A nanobody against a cellulose-binding Sde182 C-terminal domain-containing protein

The target is a cellulose-binding Sde182 C-terminal domain-containing protein, and the sequence used here may cover just one domain. The site is a surface of strands bearing several aromatic side chains, bordered by helical residues and a loop. All structures and binding outcomes below come from computation, and none has been measured in an experiment.

Target sequence: MRHGRQVSLRWAAAAQNDFAARIQWTLTPHFRAANHAPTVRIVPGGVVTARPSTSVQLAARTHDPDGDRVATSWWQYREEGTHPGAATLTTRSDGRATVAVPADAQPGETISIILQGTDDGEFPLTRYDRVVIRIV

Starting nanobody: EVQLVESGGGLVQAGGSLRLSCAASGFTFDNVPMYWYRQAPGKQRVVVASIIGEGIAIYSNSVKGRFTISRDNAKNTVYLQMNSLKPEDTAVYYCARPEFRGGDPYDHWGQGTQVTVSS

Predicted structure:
Amino acid sequence: MRHGRQVSLRWAAAAQNDFAARIQWTLTPHFRAANHAPTVRIVPGGVVTARPSTSVQLAARTHDPDGDRVATSWWQYREEGTHPGAATLTTRSDGRATVAVPADAQPGETISIILQGTDDGEFPLTRYDRVVIRIV
Amino acid sequence: EVQLVESGGGLVQAGGSLRLSCAASGFTFDNVPMYWYRQAPGKQRVVVASIIGEGIAIYSNSVKGRFTISRDNAKNTVYLQMNSLKPEDTAVYYCARPEFRGGDPYDHWGQGTQVTVSS
């Protein structure tokens, strides 16, 4: 379970906005957020296998407990993946994404894909999910 | 090594404008979400603008309509155009990007640039 002081490091830039909205609970056990972060999840999640030159279909599932709209964005986290090149991401407004696996990807390499969702509340709040594409 | 270097801060009269720049290096900049935060004296650091995807801008309510975030991928640079400045906009402004360590998100920060708005 994560704890208060490292929370600011675990809450990325838009999660820092989440931190600001949760300021009234800072380091106390009785924190009650005035605005809650959205929930985001990639489907399929976890680890997905794919061959070079194929496509992986991904979908975002989002929910905001405050009823705010959730803007989604997909991007490749190059620093984590072991494949050195860029995968091509094609995104749709309905929250779907297609990842074209590069032809030069080698078995055993990984490509990390991040989904983020940001609400449109008073202080925009962001959450992330991650899927790893493993090349076979 | 990721580096973010902010510039363009200064002293300005209320109602004035400033344009902040954030030069990024050490990573593939395209499509990485970028953020502007500010920290007023004695206050916590809060995000005021985000640019995600291919240019979707998201703002806190306190700056919406007055500030504009933009990016130039060819120059690896993020901008914050600040118009109609108010004394309450006085803060150190920071550029940030998300980073993941052990699967957990956190921010990589620049050193900040001071903006002072006098009445």

Numbering runs sequentially along each chain rather than following an antibody scheme. In the starting model, binder P33, P98 and F100 gather around target W75, while binder Y35, P98, F100 and P105 meet target Y128. Binder R97 forms a salt bridge with target E79, and CDR2 lies against target A71, S73, T118 and P124. Every change is to the binder. Each candidate is built from and compared with the current lead, the best design so far, beginning with the starting nanobody.

Candidate 1 combines T28Y in CDR1, G53S in CDR2 and P105R in CDR3, and it underperforms badly in silico. In the current lead, binder T28 grazes target R78, the G53 backbone hydrogen-bonds to target S73, and P105 rests on target Y128. The candidate cannot be placed reliably, so its contacts are unknown. All three changes add bulk and might crowd the interface, but none can be singled out.

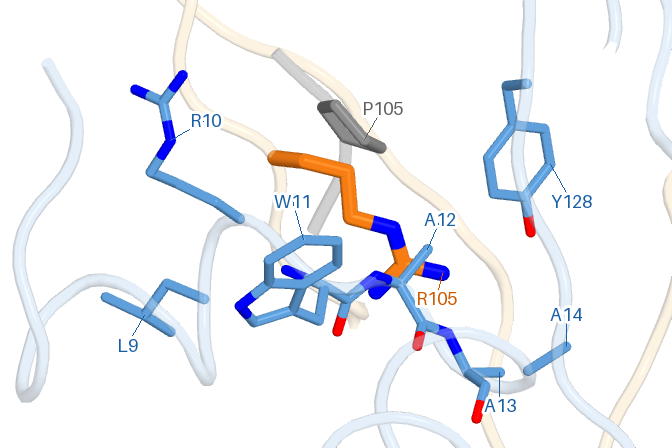
P105R near target W11, A12 and Y128, with the candidate laid onto the earlier design's pose; the old side chain is gray, the new one orange and target residues blue. The close-ups each come from a single predicted structure, whose polar contacts are dashed; the text counts only contacts that most of the models share.

Candidate 2 makes the single CDR3 change P105G. Predicted affinity decreases sharply. Glycine removes the ring that sits against target Y128 and frees a backbone that proline restrains. The model finds no dependable binding arrangement, possibly because both packing and loop shape suffer.

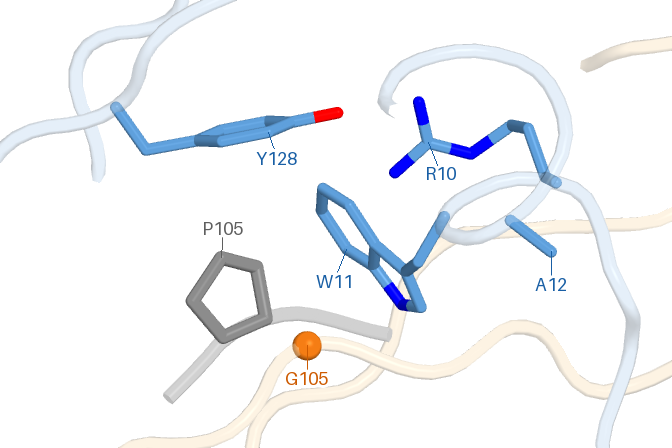
P105G with target R10, W11, A12 and Y128.

Candidate 3 carries F100V in CDR3 and is far less likely to bind, by the model. Binder F100 nestles among target W75, Y77, I114 and Y128, and its backbone hydrogen-bonds to Y77. With valine there is no trustworthy pose. A short, branched side chain probably cannot span the surface that the phenyl ring covers.

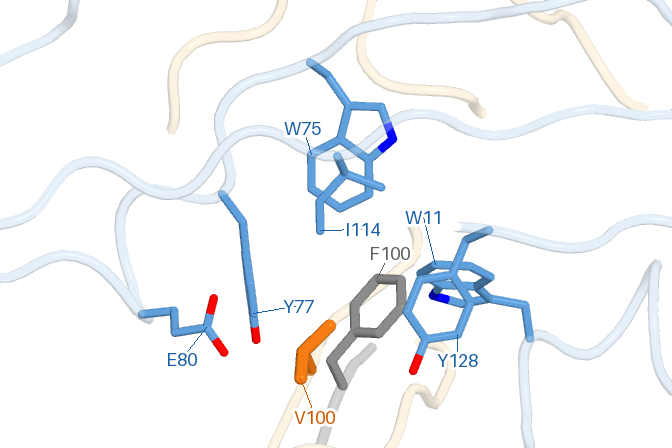
F100V among target W75, Y77, I114 and Y128.

Candidate 4 brings together N31G in CDR1, I52L in CDR2 and D104E in CDR3. The predicted effect is positive, and it becomes the current lead with all three changes. Binder position 31 only brushes target W75, before and after. L52 keeps the packing against target S73 but not A71, and the longer E104 just reaches target R10, whereas D104 has no stable partner. The pose shifts, and the backbone hydrogen bond from binder G53 to target S73 disappears. Attraction between glutamate and arginine or extra backbone freedom in CDR1 might help, but the contacts do not clearly explain the gain.

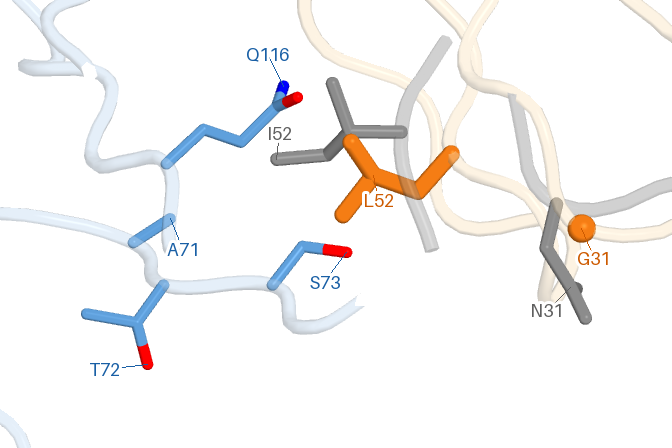
I52L and N31G with target A71, T72, S73 and Q116.

Candidate 5 has T28S and Y35L in CDR1 plus the reversion L52I in CDR2, a set predicted to impair binding severely. In the current lead, binder T28 skims target R78, Y35 hydrogen-bonds to target Y128, and L52 lies against target S73. No reliable complex emerges for the candidate. Leucine lacks the hydroxyl and ring of tyrosine, which makes Y35L a plausible cause, although it is not tested alone.

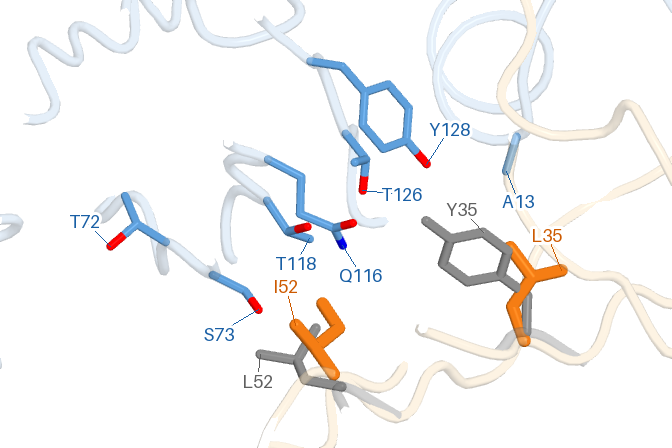
Y35L and L52I laid onto the earlier design's pose, near target S73, Q116, T118 and Y128.

Candidate 6 introduces G31R in CDR1, and the predicted effect is strongly negative. Arginine keeps the faint contact with target W75 and adds an equally faint one with W74, while the nanobody moves on the site. It gains no salt bridge, so the long, charged side chain may be costly to accommodate while offering little in return.

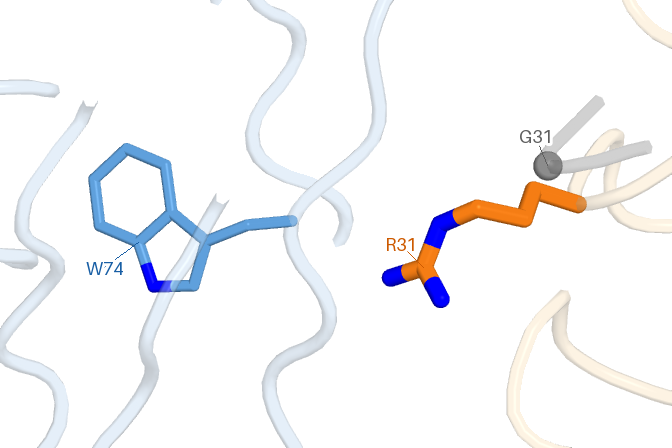
G31R beside target W74.

Candidate 7, with F27H in CDR1, underperforms by a wide margin in silico. Binder F27 hardly meets target E79, whereas histidine settles against it, and in the altered pose binder V32 contacts target W75. These added contacts do not explain the loss. Phenylalanine here often supports the fold of CDR1, and a more polar ring may do that less well.

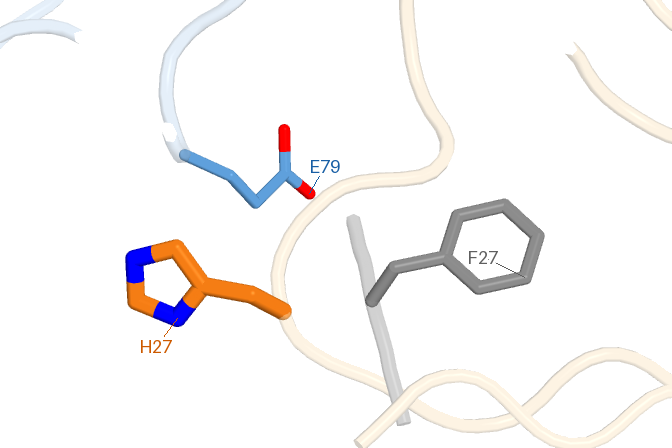
F27H beside target E79.

Candidate 8 makes the CDR2 change L52T, and predicted affinity decreases. Threonine still lies against target S73. The binder repositions, bringing its T28 onto target R78 and its framework V47 onto target P124. The smaller, more polar side chain may fill the space less well than leucine, though the contacts alone give no reason for the decline.

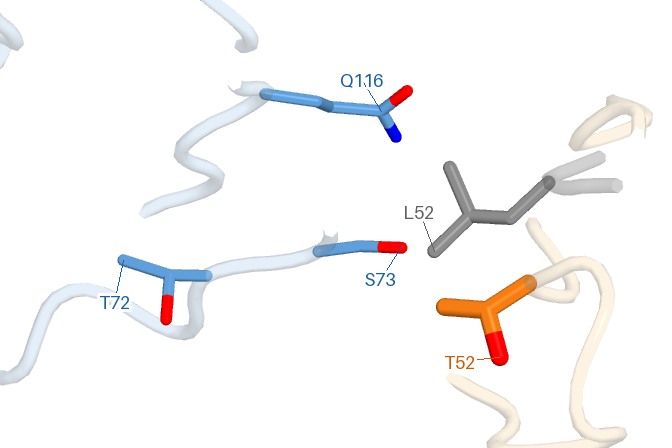
L52T with target T72, S73 and Q116.

Candidate 9 carries P33S in CDR1. By the model, it is much less likely to bind. Binder P33 fits against target W75 and Q116, and the serine version yields no convincing placement. Proline rings pair well with aromatic faces such as that of tryptophan, so serine probably gives up both a nonpolar contact and local rigidity.

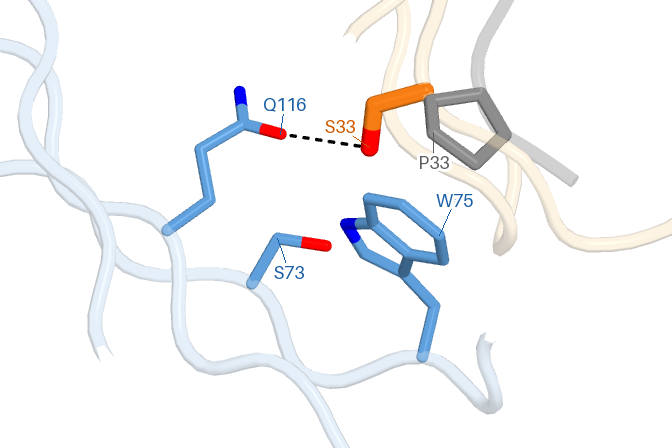
P33S with target S73, W75 and Q116.

Candidate 10 combines G31N in CDR1, L52T in CDR2 and E104D in CDR3, and predicted affinity falls steeply. In the current lead, binder L52 meets target S73, while G31 and E104 lightly touch target W75 and R10, respectively. The candidate has no dependable pose to compare. It amounts to the starting nanobody with threonine at position 52, which fits candidate 8 in suggesting that a larger nonpolar side chain suits that position.

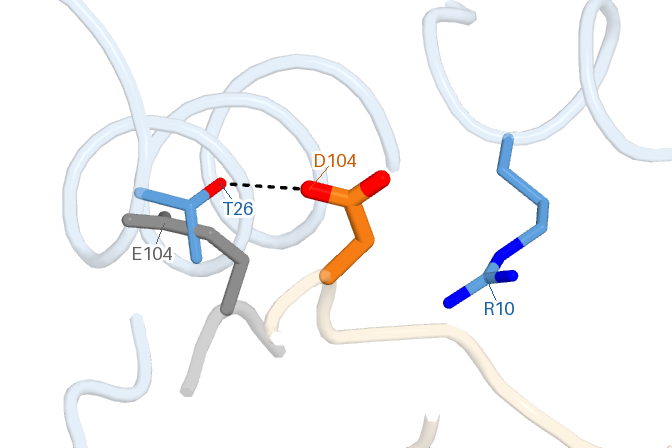
E104D with target R10 and T26.

Candidate 11 pairs I58K in CDR2 with R97Y and D107F in CDR3. Together they are predicted to impair binding greatly. Binder I58 covers target T118 and P124, R97 makes the salt bridge to target E79, and D107 lies at the fringe of target S8, L9, W11 and A12. The model cannot settle on a complex after the changes. Lysine puts charge into a largely nonpolar contact, tyrosine cannot keep the salt bridge, and phenylalanine adds bulk at the rim, so any of them could contribute.

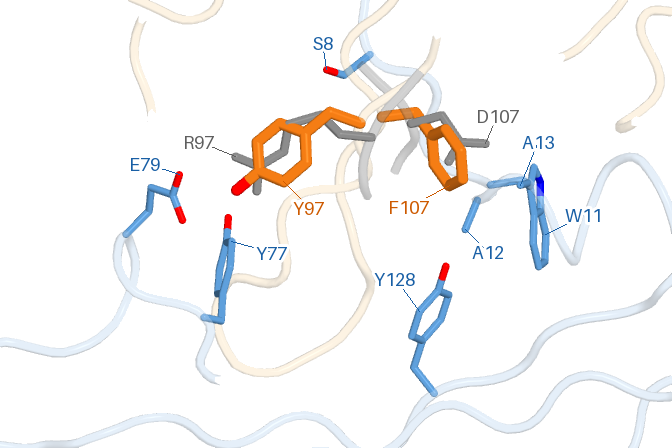
D107F and R97Y laid onto the earlier design's pose, near target S8, W11, Y77, E79 and Y128.

Candidate 12 introduces A57T in CDR2 and outperforms the current lead in silico, so the change is carried forward. Neither alanine nor threonine holds a lasting contact with the target, although the pose moves. The effect is presumably indirect. Threonine favors extended backbones and might steady the segment bearing binder I58, but the contacts do not establish this.

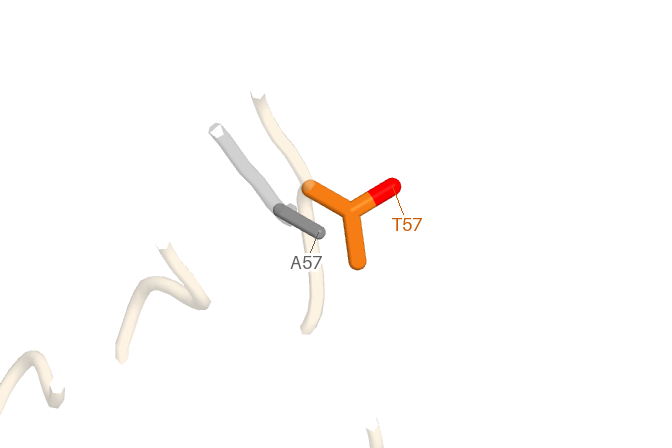
A57T, with no target residue close enough to be drawn.

Candidate 13 places G31F in CDR1, and the predicted effect is negative. The new ring makes no more than the glancing contact with target W75 that glycine already has. Meanwhile the nanobody shifts and its P105 comes away from target Y128. Taken with G31R, this suggests that bulk at position 31 disturbs the fit elsewhere without earning a useful contact.

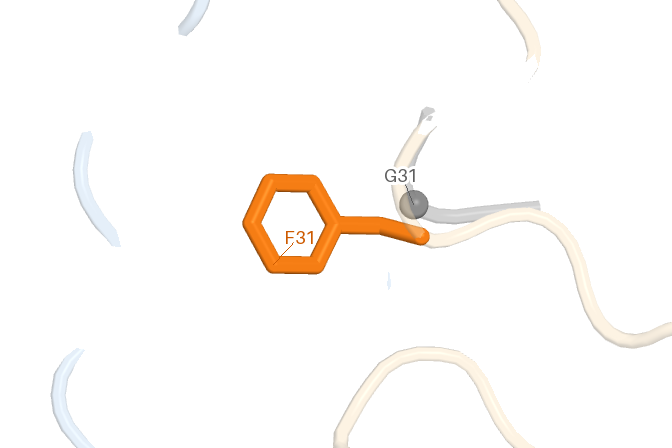
G31F, with no target residue near enough to appear.

Candidate 14 has L52D and Y59F in CDR2 along with P105N in CDR3. It is far less likely to bind, by the model. In the current lead, binder L52 rests on target S73, Y59 grazes target P124, and P105 sits on target Y128. The candidate's placement is too uncertain to read. A charge at position 52 and the loss of proline at 105 are both plausible liabilities, given the earlier single changes at those positions, but their shares cannot be separated from that of Y59F.

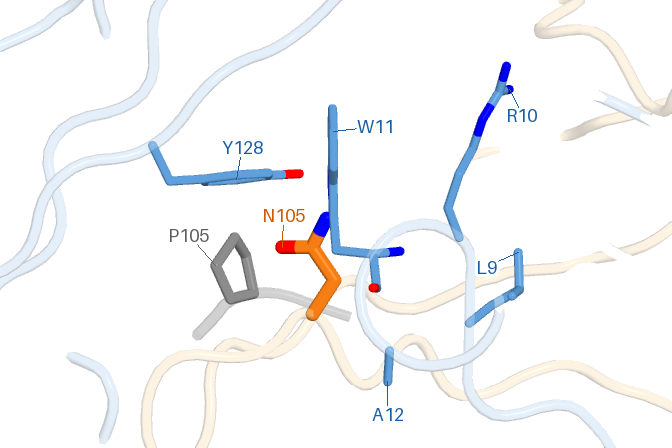
P105N laid onto the earlier design's pose, near target L9, R10, W11, A12 and Y128.

Candidate 15 combines P33L in CDR1 with E99L and F100W in CDR3, and it underperforms heavily in silico. Binder E99 only skims target Y77, but P33 and F100 both press against target W75 and its neighbors. No credible pose remains. Enlarging both of these central side chains may overfill a close fit, though this candidate cannot show how tryptophan would fare alone.

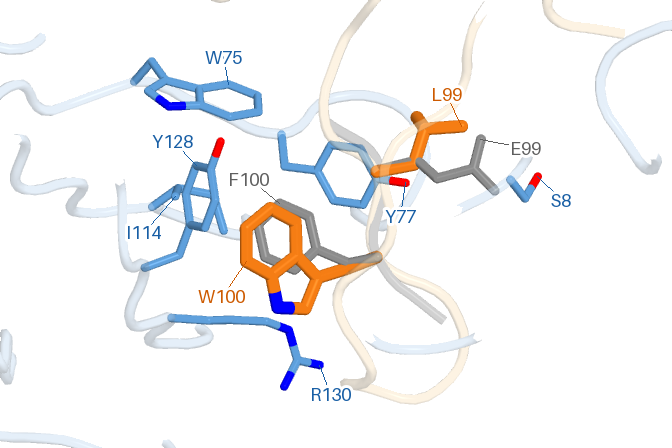
F100W and E99L laid onto the earlier design's pose, among target W75, Y77, I114, Y128 and R130.

Candidate 16 makes the CDR3 change F100L, with a large decrease in predicted affinity. Leucine retains both the backbone hydrogen bond and the packing with target Y77, but loses target W75, I114 and Y128. The pose adjusts and binder V32 reaches W75, evidently without making up the difference. Hydrophobic character alone seems insufficient here, and the broad, flat ring is probably what links these target residues.

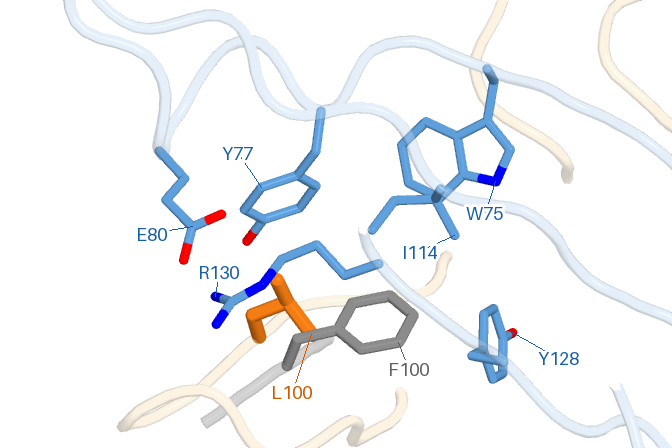
F100L among target W75, Y77, I114 and Y128.

Candidate 17 applies F100V in CDR3, this time to a lead carrying the changes from candidates 4 and 12. The predicted effect is again strongly negative. The ring that bridges target W75, Y77, I114 and Y128 is gone, and no reliable complex is found. The changes kept elsewhere do not appear to relieve the dependence on binder F100.

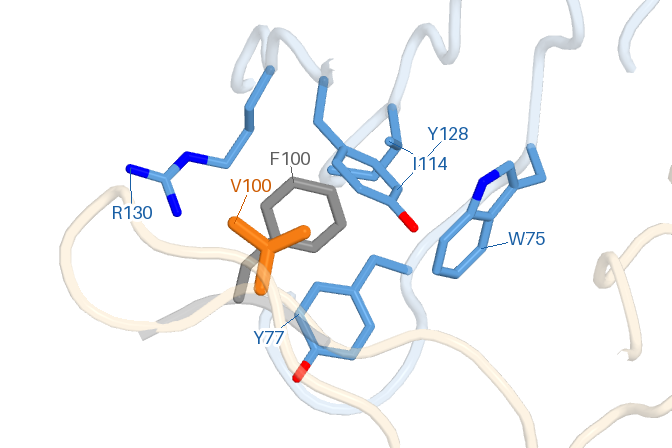
F100V with target W75, Y77, I114, Y128 and R130.

Candidate 18 carries D107N in CDR3. Predicted affinity increases, and it becomes the current lead. Binder D107 has only a marginal contact with target Y128 in the preceding lead, and after a shift in pose N107 has no persistent target partner. Asparagine keeps nearly the same size while removing a negative charge, which might ease desolvation at the rim or alter how CDR3 sits. No direct contact at this position accounts for the gain.

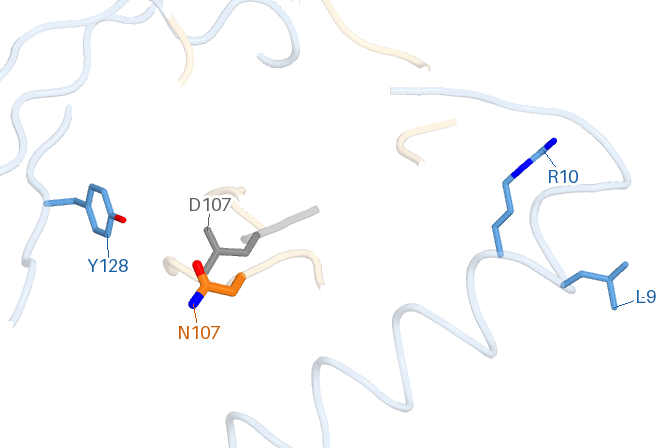
D107N with target L9, R10 and Y128.

Candidate 18 is the best design overall and far outperforms the starting nanobody in silico. It carries N31G, I52L, A57T, D104E and D107N, and its interface is predicted with confidence.

Final nanobody: EVQLVESGGGLVQAGGSLRLSCAASGFTFDGVPMYWYRQAPGKQRVVVASILGEGITIYSNSVKGRFTISRDNAKNTVYLQMNSLKPEDTAVYYCARPEFRGGEPYNHWGQGTQVTVSS

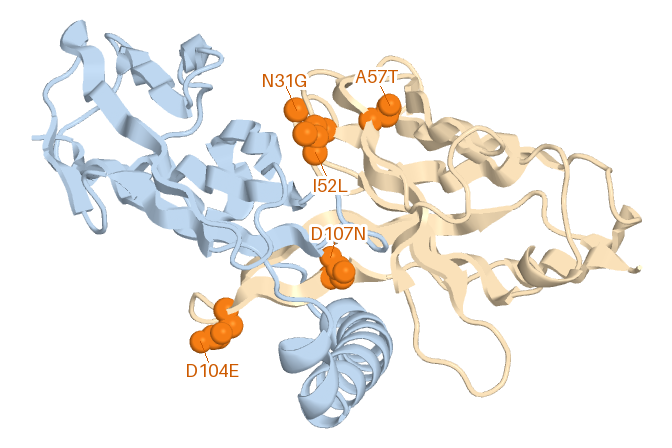
The whole final complex, with the target pale blue, the binder pale orange and the side chains that differ from the start as orange spheres.

The predictions favor a binder that fits rings against the target's aromatic patch of W75, Y77 and Y128, together with nearby I114. The clearest preferences are for phenylalanine at binder position 100 and proline at 33 and 105, since every single change tried at these positions brings a large predicted loss. Binder P98 also lies against W75 and Y128 but is never varied. Binder Y35 hydrogen-bonds to target Q116 and Y128, and binder R97 pairs with target E79. Both look worth keeping, although they are changed only in combinations.

Around that center, the modelled interface uses nonpolar side chains, with binder L52 on target S73, I58 on target T118 and P124, and framework V46 and V47 on target F123 and P124, respectively. Binder E54 hydrogen-bonds to target S73, and binder N61 joins target E122 backbone to backbone.

The predicted gains come from modest changes, mostly at the edge of the interface: threonine at binder position 57, neutral asparagine at 107, and G31, L52 and E104 as a group. The predictions disfavor bulky residues at 31, histidine at 27, threonine at 52, aliphatic replacements for F100 and the loss of P33 or P105. They favor preserving the ring-against-ring center over adding contacts around it, since several candidates gain a contact and still lose predicted affinity.